The target is the UDP-glucose 6-dehydrogenase TuaD from Thermotalea metallivorans, possibly just one domain of it: MNEDIGVLIADVAMKILIEANKPVKNANVFIMGITFKENCPDIRNSKTGDIAKRLKAHQINVQIVDPVADKEDVQRIYQIEMTKLQDVREADCIIFAVAHNEFRTMSYKELDAMYKEMPFNKNIIIDVKSIFNKEELEKKGYIYWSL

The starting binder is a 71-residue miniprotein: DGEERRRRRFLREAVLEKLEKIQEEKQREMRKAARRPYGGSPEAKERALQEVRDYYAEVRAYLLELLADLQ

Co-folded model of the target and the binder:
């Protein structure tokens, strides 16, 4: 389970993009969280890098967001320039990889605002740590997946 | 390298499954669009129907491009 978990999450995201009538190439995917553990700035041994690497191999536009991780440490260790939470726009798919309080407390209005506004689209949420209510999101028209 | 081939096959199968379903999905969306009132405007109705056709043509093009990349 743990060896390939990042690749599994990435492959699931790509399958769901296909099911949701979204492109894989040039899709906008945001990964929320890069720390090892929620509410802790430690970024060693993060699985987020594996997810991002797999998605980027398919020419997906991947952006990483973590309000807890130190921006300079993430740049130095992973060579990633993080996107600020407030700047998340036009998402095709959002992967919540870490259960930070900043993510747990997001309203549905805030969550909706991060996605592309397109007819026929369904918002895709991959909720690795199950921090959102599946039934409520599916009722709103989301495609929801969790481990 | 056998694991990568299995993962490529997984995505290829997902694309093929979607290609089988996409025509029916398009027809459902065409029927939904055709039922809206448009204020009685045949021009607005036709524009909406064309938007559905264009959307699904683009989706199908993406799927075929991805399928070719997974060969």
């Amino acid at each position: 389970m743990n060896e390939d978990i990042g690749v599994l999450i990435a492959d699931v995201a790509m399958k769901i993009l296909i099911e949701a009538n979204k492109p894989v190439k040039n899709a906008n995917v945001f990964i929320m969280g890069i720390t090892f553990k929620e509410n802790c700035p430690d970024i060693r041994n993060s699985k987020t890098g594996d997810i991002a690497k797999r998605l980027k191999a398919h020419q997906i536009n991947v952006q990483i967001v973590d309000p807890v991780a130190d921006k300079e440490d993430v740049q130095r260790i992973y060579q990633i320039e993080m996107t600020k939470l407030q700047d998340v726009r036009e998402a095709d798919c959002i992967i919540f990889a870490v259960a930070h309080n900043e993510f747990r407390t997001m309203s549905y209005k805030e969550l909706d605002a991060m996605y592309k506004e397109m007819p026929f689209n369904k918002n895709i949420i991959i909720d690795v740590k199950s921090i959102f209510n599946k039934e409520e999101l599916e009722k709103k028209g989301y495609i929801y997946w969790s481990l | 390298d056998g694991e990568e081939r299995r993962r490529r096959r997984f995505l290829r199968e997902a694309v093929l499954e979607k290609l089988e379903k996409i025509q029916e999905e398009k027809q459902r969306e065409m029927r939904k669009a055709a039922r809206r009132p448009y204020g009685g405007s045949p021009e607005a109705k036709e524009r909406a129907l064309q938007e559905v056709r264009d959307y699904y043509a683009e989706v199908r093009a993406y799927l075929l491009e991805l399928l070719a990349d997974l060969q």

Two binder helices face a site made of the target's helical residues V7, D11, M14, K15, I18, E19, R54 and H58 and its loop residues D4, N21, P23, V24, K25, Q59, P119, F120 and N121. Every structure and outcome here is computed, and no affinity is measured. Each round makes replacements in the parent, the best binder so far, and is judged against it.

## Round 1

Problem: What happens with F10→L in helix 1 and V59→R in helix 2?

Solution: The predicted effect is strongly negative. In the parent, F10 lies against target D11 and K15, and V59 against target N21; the variant has no reliable pose. Shrinking the ring or crowding the loop with arginine could each be responsible.

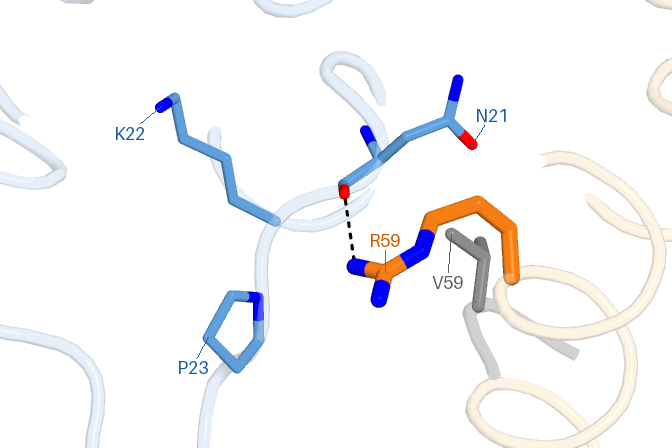
V59→R beside target N21, K22 and P23, with the old side chain gray, the new one orange and target residues blue. The close-ups each come from a single predicted structure, whose polar contacts are dashed; the discussion ignores those that don't recur across predictions.

## Round 2

Problem: How does E25→S in helix 1 fare?

Solution: It is expected to reduce affinity. Glutamate hydrogen-bonds to target N21, whereas serine makes no lasting contact, probably because it is too short to reach.

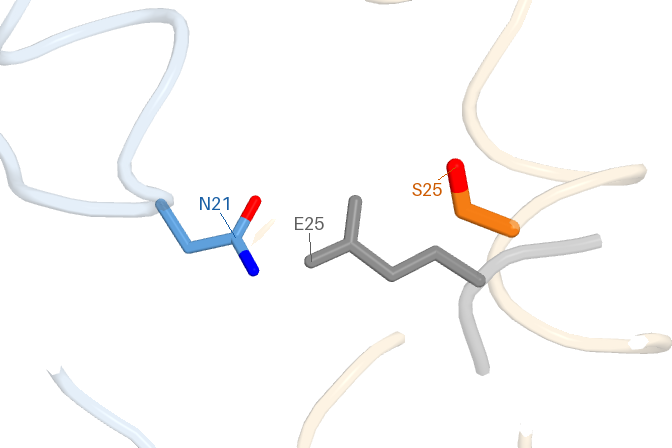
E25→S beside target N21.

## Round 3

Problem: What does Y55→F in helix 2 do?

Solution: The predicted effect is positive, and this variant becomes the parent. Both rings rest on target N21 and F120, so the hydroxyl seems dispensable, and removing it may suit the nonpolar F120. Elsewhere, binder R7 gains a salt bridge to target D11.

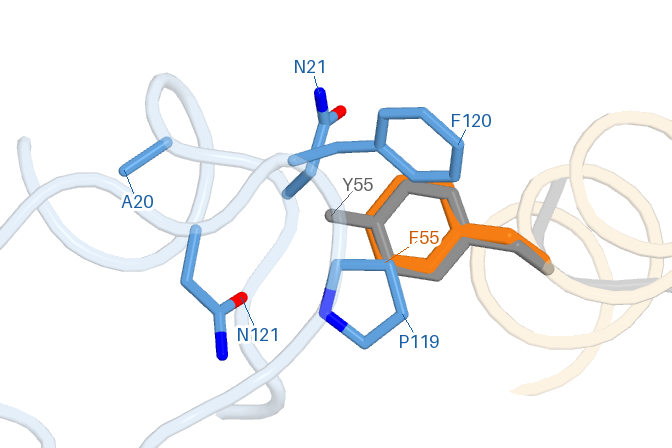
Y55→F among target N21, P119, F120 and N121.

## Round 4

Problem: What follows from Y56→R and E65→Q, both in helix 2?

Solution: The pair is expected to reduce affinity sharply. Arginine hydrogen-bonds to target N21, which tyrosine only grazed, but binder E25 loses its own bond to that residue. Neutral Q65 also gives up the salt bridge to target K25. The losses apparently outweigh the new bond.

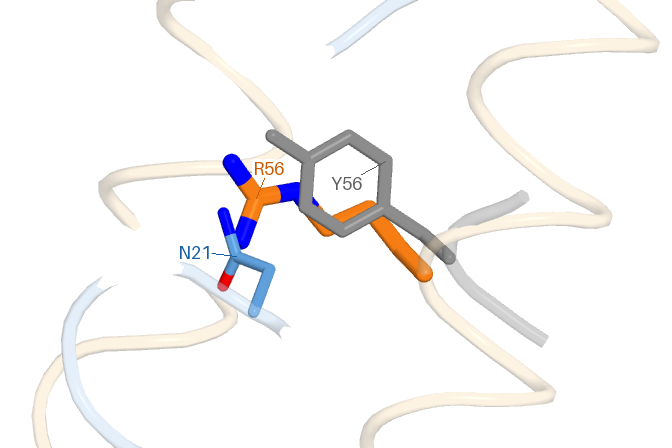
Y56→R beside target N21.

## Round 5

Problem: How do E3→K in helix 1 and F55→Q in helix 2 compare with the parent?

Solution: Their predicted effect is negative. Lysine removes a like-charge pairing with target D4 but only brushes target N2. Glutamine keeps contact with target F120 and loses target N21. The binder's R7 salt bridge to target D11 and E25 bond to target N21 also vanish, perhaps masking any electrostatic relief.

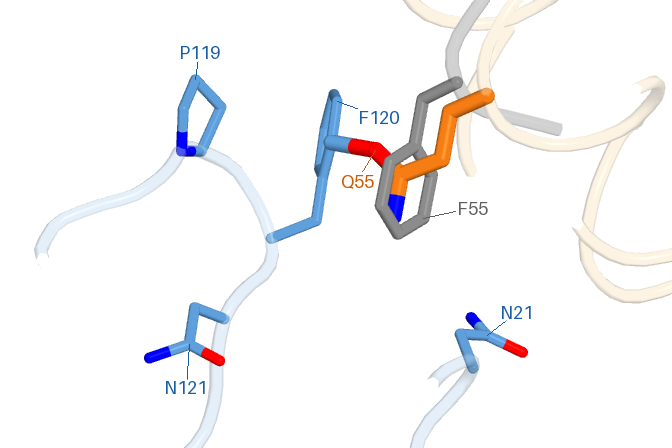
F55→Q among target N21, P119, F120 and N121.

## Round 6

Problem: What about F10→Y and K18→Q in helix 1, with F55→E and Y56→D in helix 2?

Solution: A large drop in affinity is predicted, and no dependable pose emerges. The parent uses F10 against target D11 and K15, K18 along target I18, E19 and N21, and F55 against target N21 and F120. Two acids replacing rings near that loop could be costly, but no replacement is isolated.

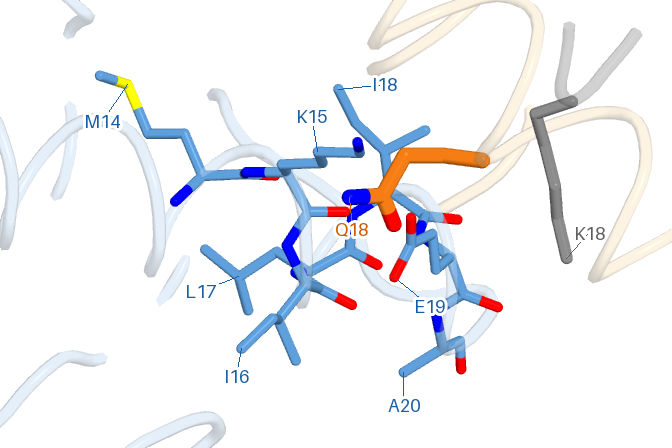
K18→Q, laid onto the parent's pose, near target I18 and E19.

## Round 7

Problem: What happens with K18→Q and E29→R, both in helix 1?

Solution: Together they are expected to enhance affinity, and both pass into the new parent. Like lysine, glutamine lies against target I18 and E19 and hydrogen-bonds to the target's E19 backbone and N21, so these contacts need no positive charge. Arginine rests on target F120, which glutamate scarcely reached, and binder A14 gains contact with target I18. Either replacement could supply the benefit.

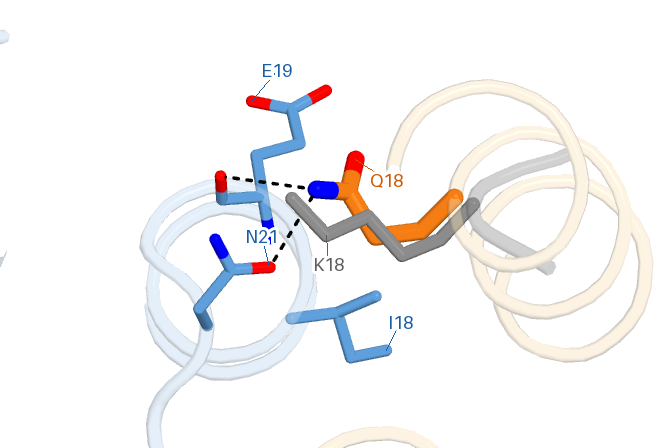
K18→Q beside target I18, E19 and N21.

## Round 8

Problem: How do R7→Y and F10→Y in helix 1 fare with F55→D and E65→F in helix 2?

Solution: The predicted effect is severely negative, with no credible pose. Tyrosine cannot reproduce R7's salt bridges to target D4 and D11, nor phenylalanine E65's bridge to target K25. Both interface phenylalanines change too, so the cause may be shared.

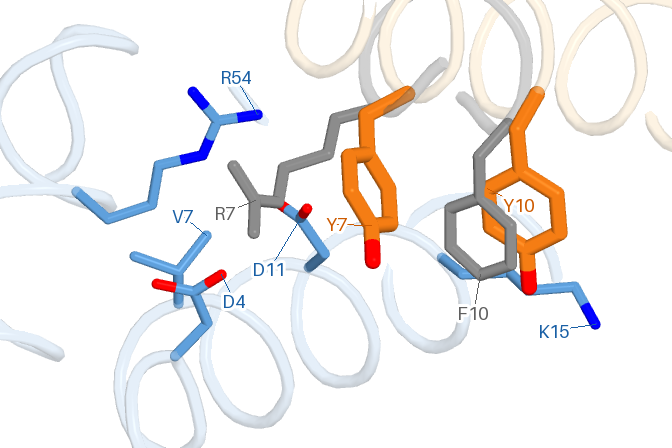
R7→Y and F10→Y, laid onto the parent's pose, near target D4, V7, D11, K15 and R54.

## Round 9

Problem: What do A14→K and E25→P in helix 1 do?

Solution: They are expected to reduce affinity greatly, and the binder finds no settled position. Alanine fits against target K15 and I18, where lysine would add bulk and a like charge. Proline cannot make E25's bond to target N21 and may bend the helix.

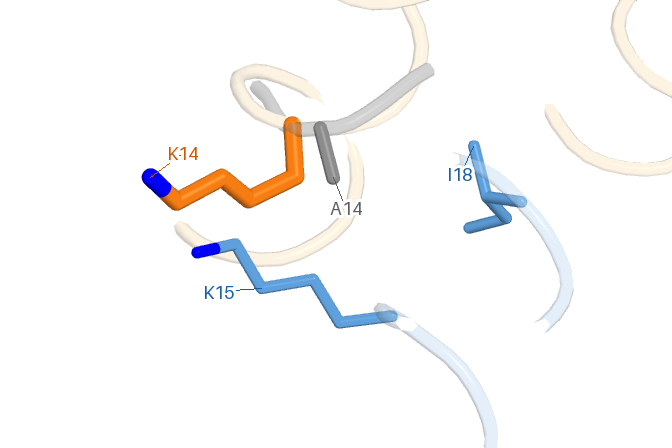
A14→K, laid onto the parent's pose, near target K15 and I18.

## Round 10

Problem: What comes of I22→L in helix 1 with D69→I in helix 2?

Solution: The predicted effect is strongly negative. Position 22 only skims target N21 with either side chain, and position 69 has no stable contact before or after. Binder Y62 even gains contacts with target N21 and K22, including a backbone hydrogen bond. The contacts do not explain this loss.

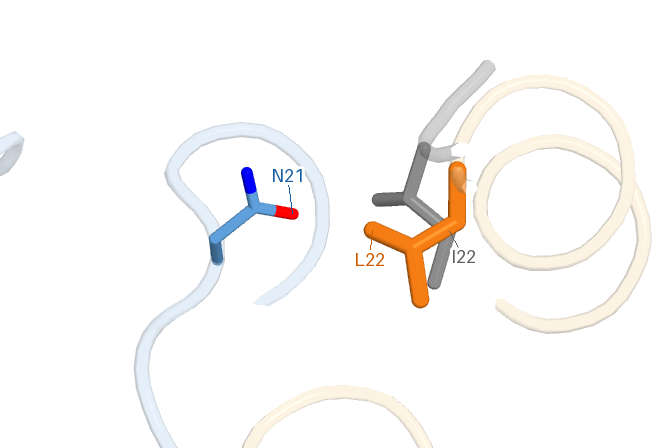
I22→L beside target N21.

## Round 11

Problem: Does E65→D in helix 2 matter?

Solution: The predicted effect is neutral, and the parent stays. The shorter acid still forms a salt bridge with target K25, suggesting that charge matters more than length here. Binder V52 picks up contact with target F120, without evident benefit.

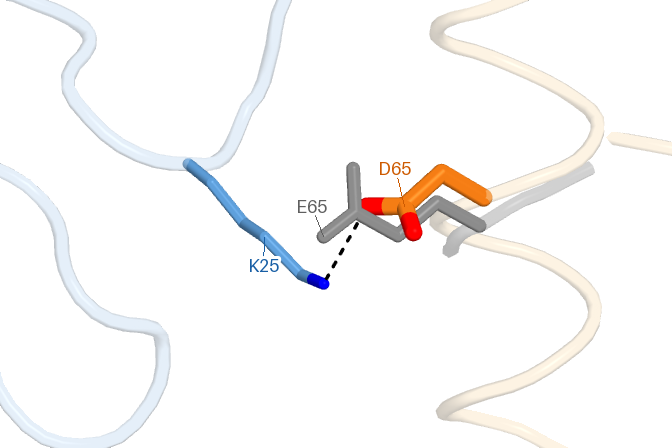
E65→D beside target K25.

## Round 12

Problem: How do E4→Y and F10→Y in helix 1 perform?

Solution: Affinity is expected to fall steeply, and no trustworthy pose remains. Tyrosine at 4 removes the acid that pairs with target R54, while tyrosine at 10 adds a hydroxyl to the ring against target D11 and K15. F10→Y recurs in heavy losses, but never alone.

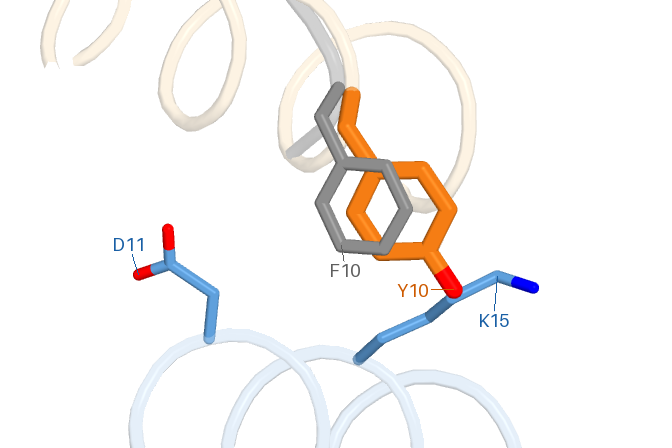
F10→Y, laid onto the parent's pose, near target D11 and K15.

## Round 13

Problem: What happens with F55→W and V59→T in helix 2?

Solution: The predicted effect is very negative. Both positions still touch target N21, and tryptophan still meets target F120. However, binder A14 loses target K15, and binder E25 loses its bond to target N21. The larger ring or the more polar threonine may shift how the binder sits.

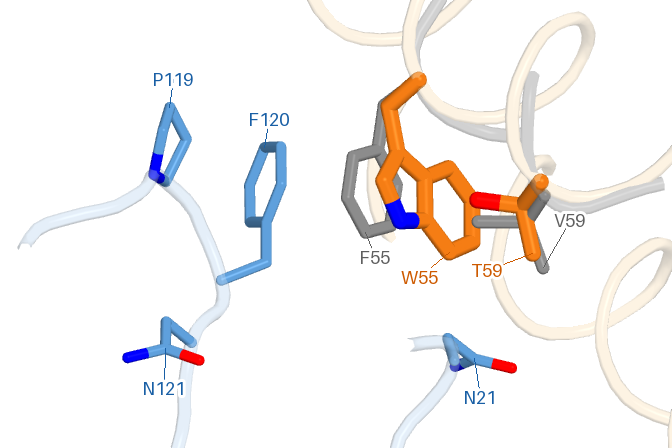
F55→W and V59→T near target N21, P119, F120 and N121.

## Round 14

Problem: What about F10→S and A14→V in helix 1, with F55→N and Y62→K in helix 2?

Solution: This set is expected to reduce affinity drastically, leaving the pose uncertain. It removes the rings resting on target D11 and K15, on target N21 and F120, and on target P23, probably sacrificing much buried surface. Valine may also crowd alanine's place beside target K15 and I18.

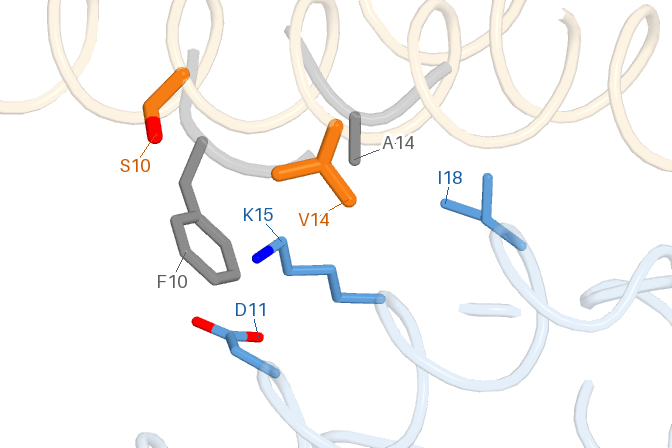
A14→V and F10→S, laid onto the parent's pose, near target D11, K15 and I18.

## Round 15

Problem: What does D69→I in helix 2 do alone?

Solution: The predicted effect is negative. Neither side chain holds a contact with the target, though binder A14 loses target K15, so the cause is unclear. The loss is smaller than in round 10, suggesting that I22→L adds to the damage there.

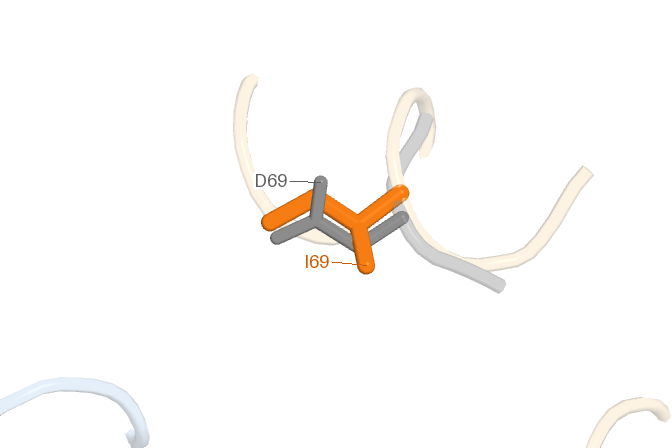
D69→I, with no target residue close enough to be drawn.

## Round 16

Problem: How do E4→I and V15→P in helix 1 fare with Y56→F and E65→F in helix 2?

Solution: A major reduction in affinity is expected, and no convincing pose is found. The acids that pair with target R54 and K25 are gone, and proline may distort the helix where valine meets target I18. Position 56 is marginal to the interface, but its share is unknown.

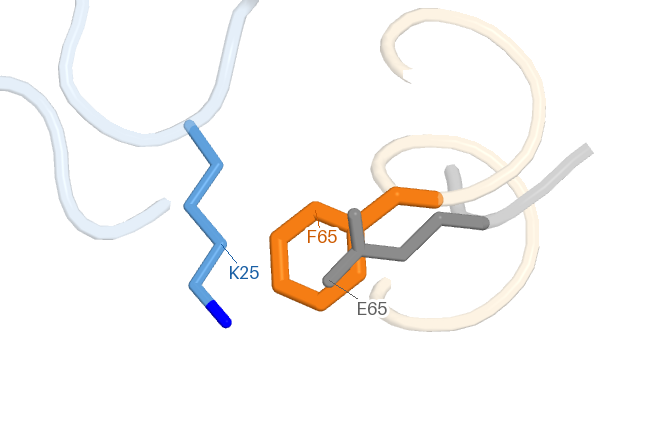
E65→F, laid onto the parent's pose, near target K25.

## Round 17

Problem: What follows from P42→R, Y62→N, E65→D and L66→F, all in helix 2?

Solution: The combination is expected to enhance affinity, and all four replacements are kept. Leucine touched target I18 and V24; phenylalanine also reaches target K25 and H58. Binder D65 keeps its salt bridge and now lies against target K25, as does binder D69, which adds another bridge. Asparagine retains tyrosine's contact with target P23, position 42 stays off the interface, and binder A14 loses target K15. Since E65→D alone is neutral, the broader packing of F66 is a plausible, unproven explanation.

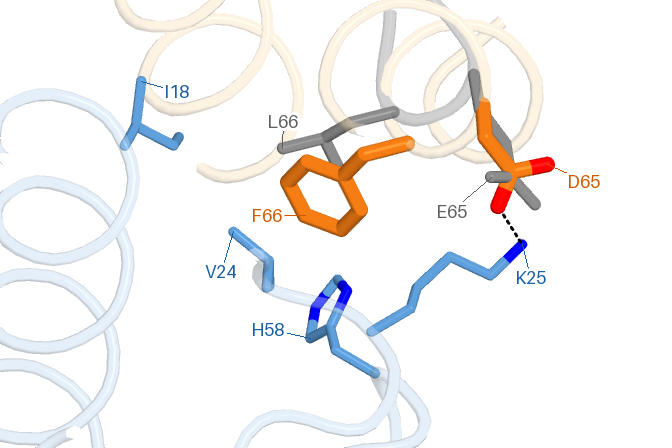
L66→F and E65→D near target I18, V24, K25 and H58.

## What the target wants

The round 17 design is best overall, with a confidently modelled interface and a large predicted gain over the start. It carries K18→Q, E29→R, P42→R, Y55→F, Y62→N, E65→D and L66→F.

Final sequence: DGEERRRRRFLREAVLEQLEKIQEEKQRRMRKAARRPYGGSREAKERALQEVRDFYAEVRANLLDFLADLQ

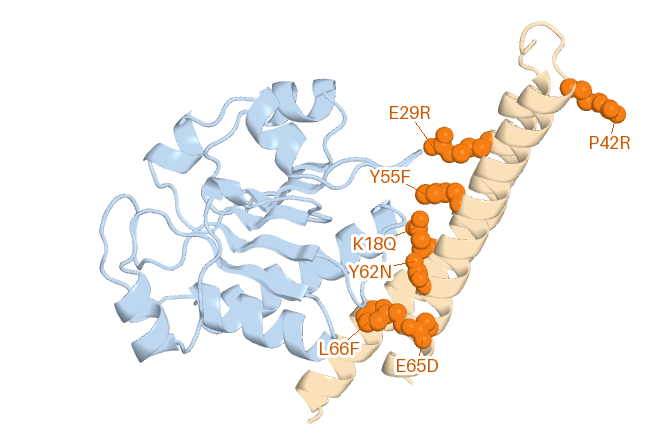
The final complex, with the target pale blue, the binder pale orange and side chains that differ from the start as orange spheres.

The predictions favor nonpolar packing along the target's helix: binder F10 on target D11 and K15, L11 on target M14, and small A14 and V15 on target I18, which F66 also covers alongside target V24 and H58. At the target's N21, they favor hydrogen bonds from binder Q18 and a long E25, with V59 packed alongside. Phenylalanine is the preferred residue tried at binder position 55, sharing target F120 with R29. Complementary charges flank this core: binder R7 meets target D4 and D11, while D65 and D69 meet target K25.

The predictions disfavor serine at binder position 25 and isoleucine at 69. With less certainty, because these changes come in groups, they also argue against replacing F10, enlarging A14, putting polar residues or tryptophan at 55, removing the acid at 65, and placing proline within helix 1.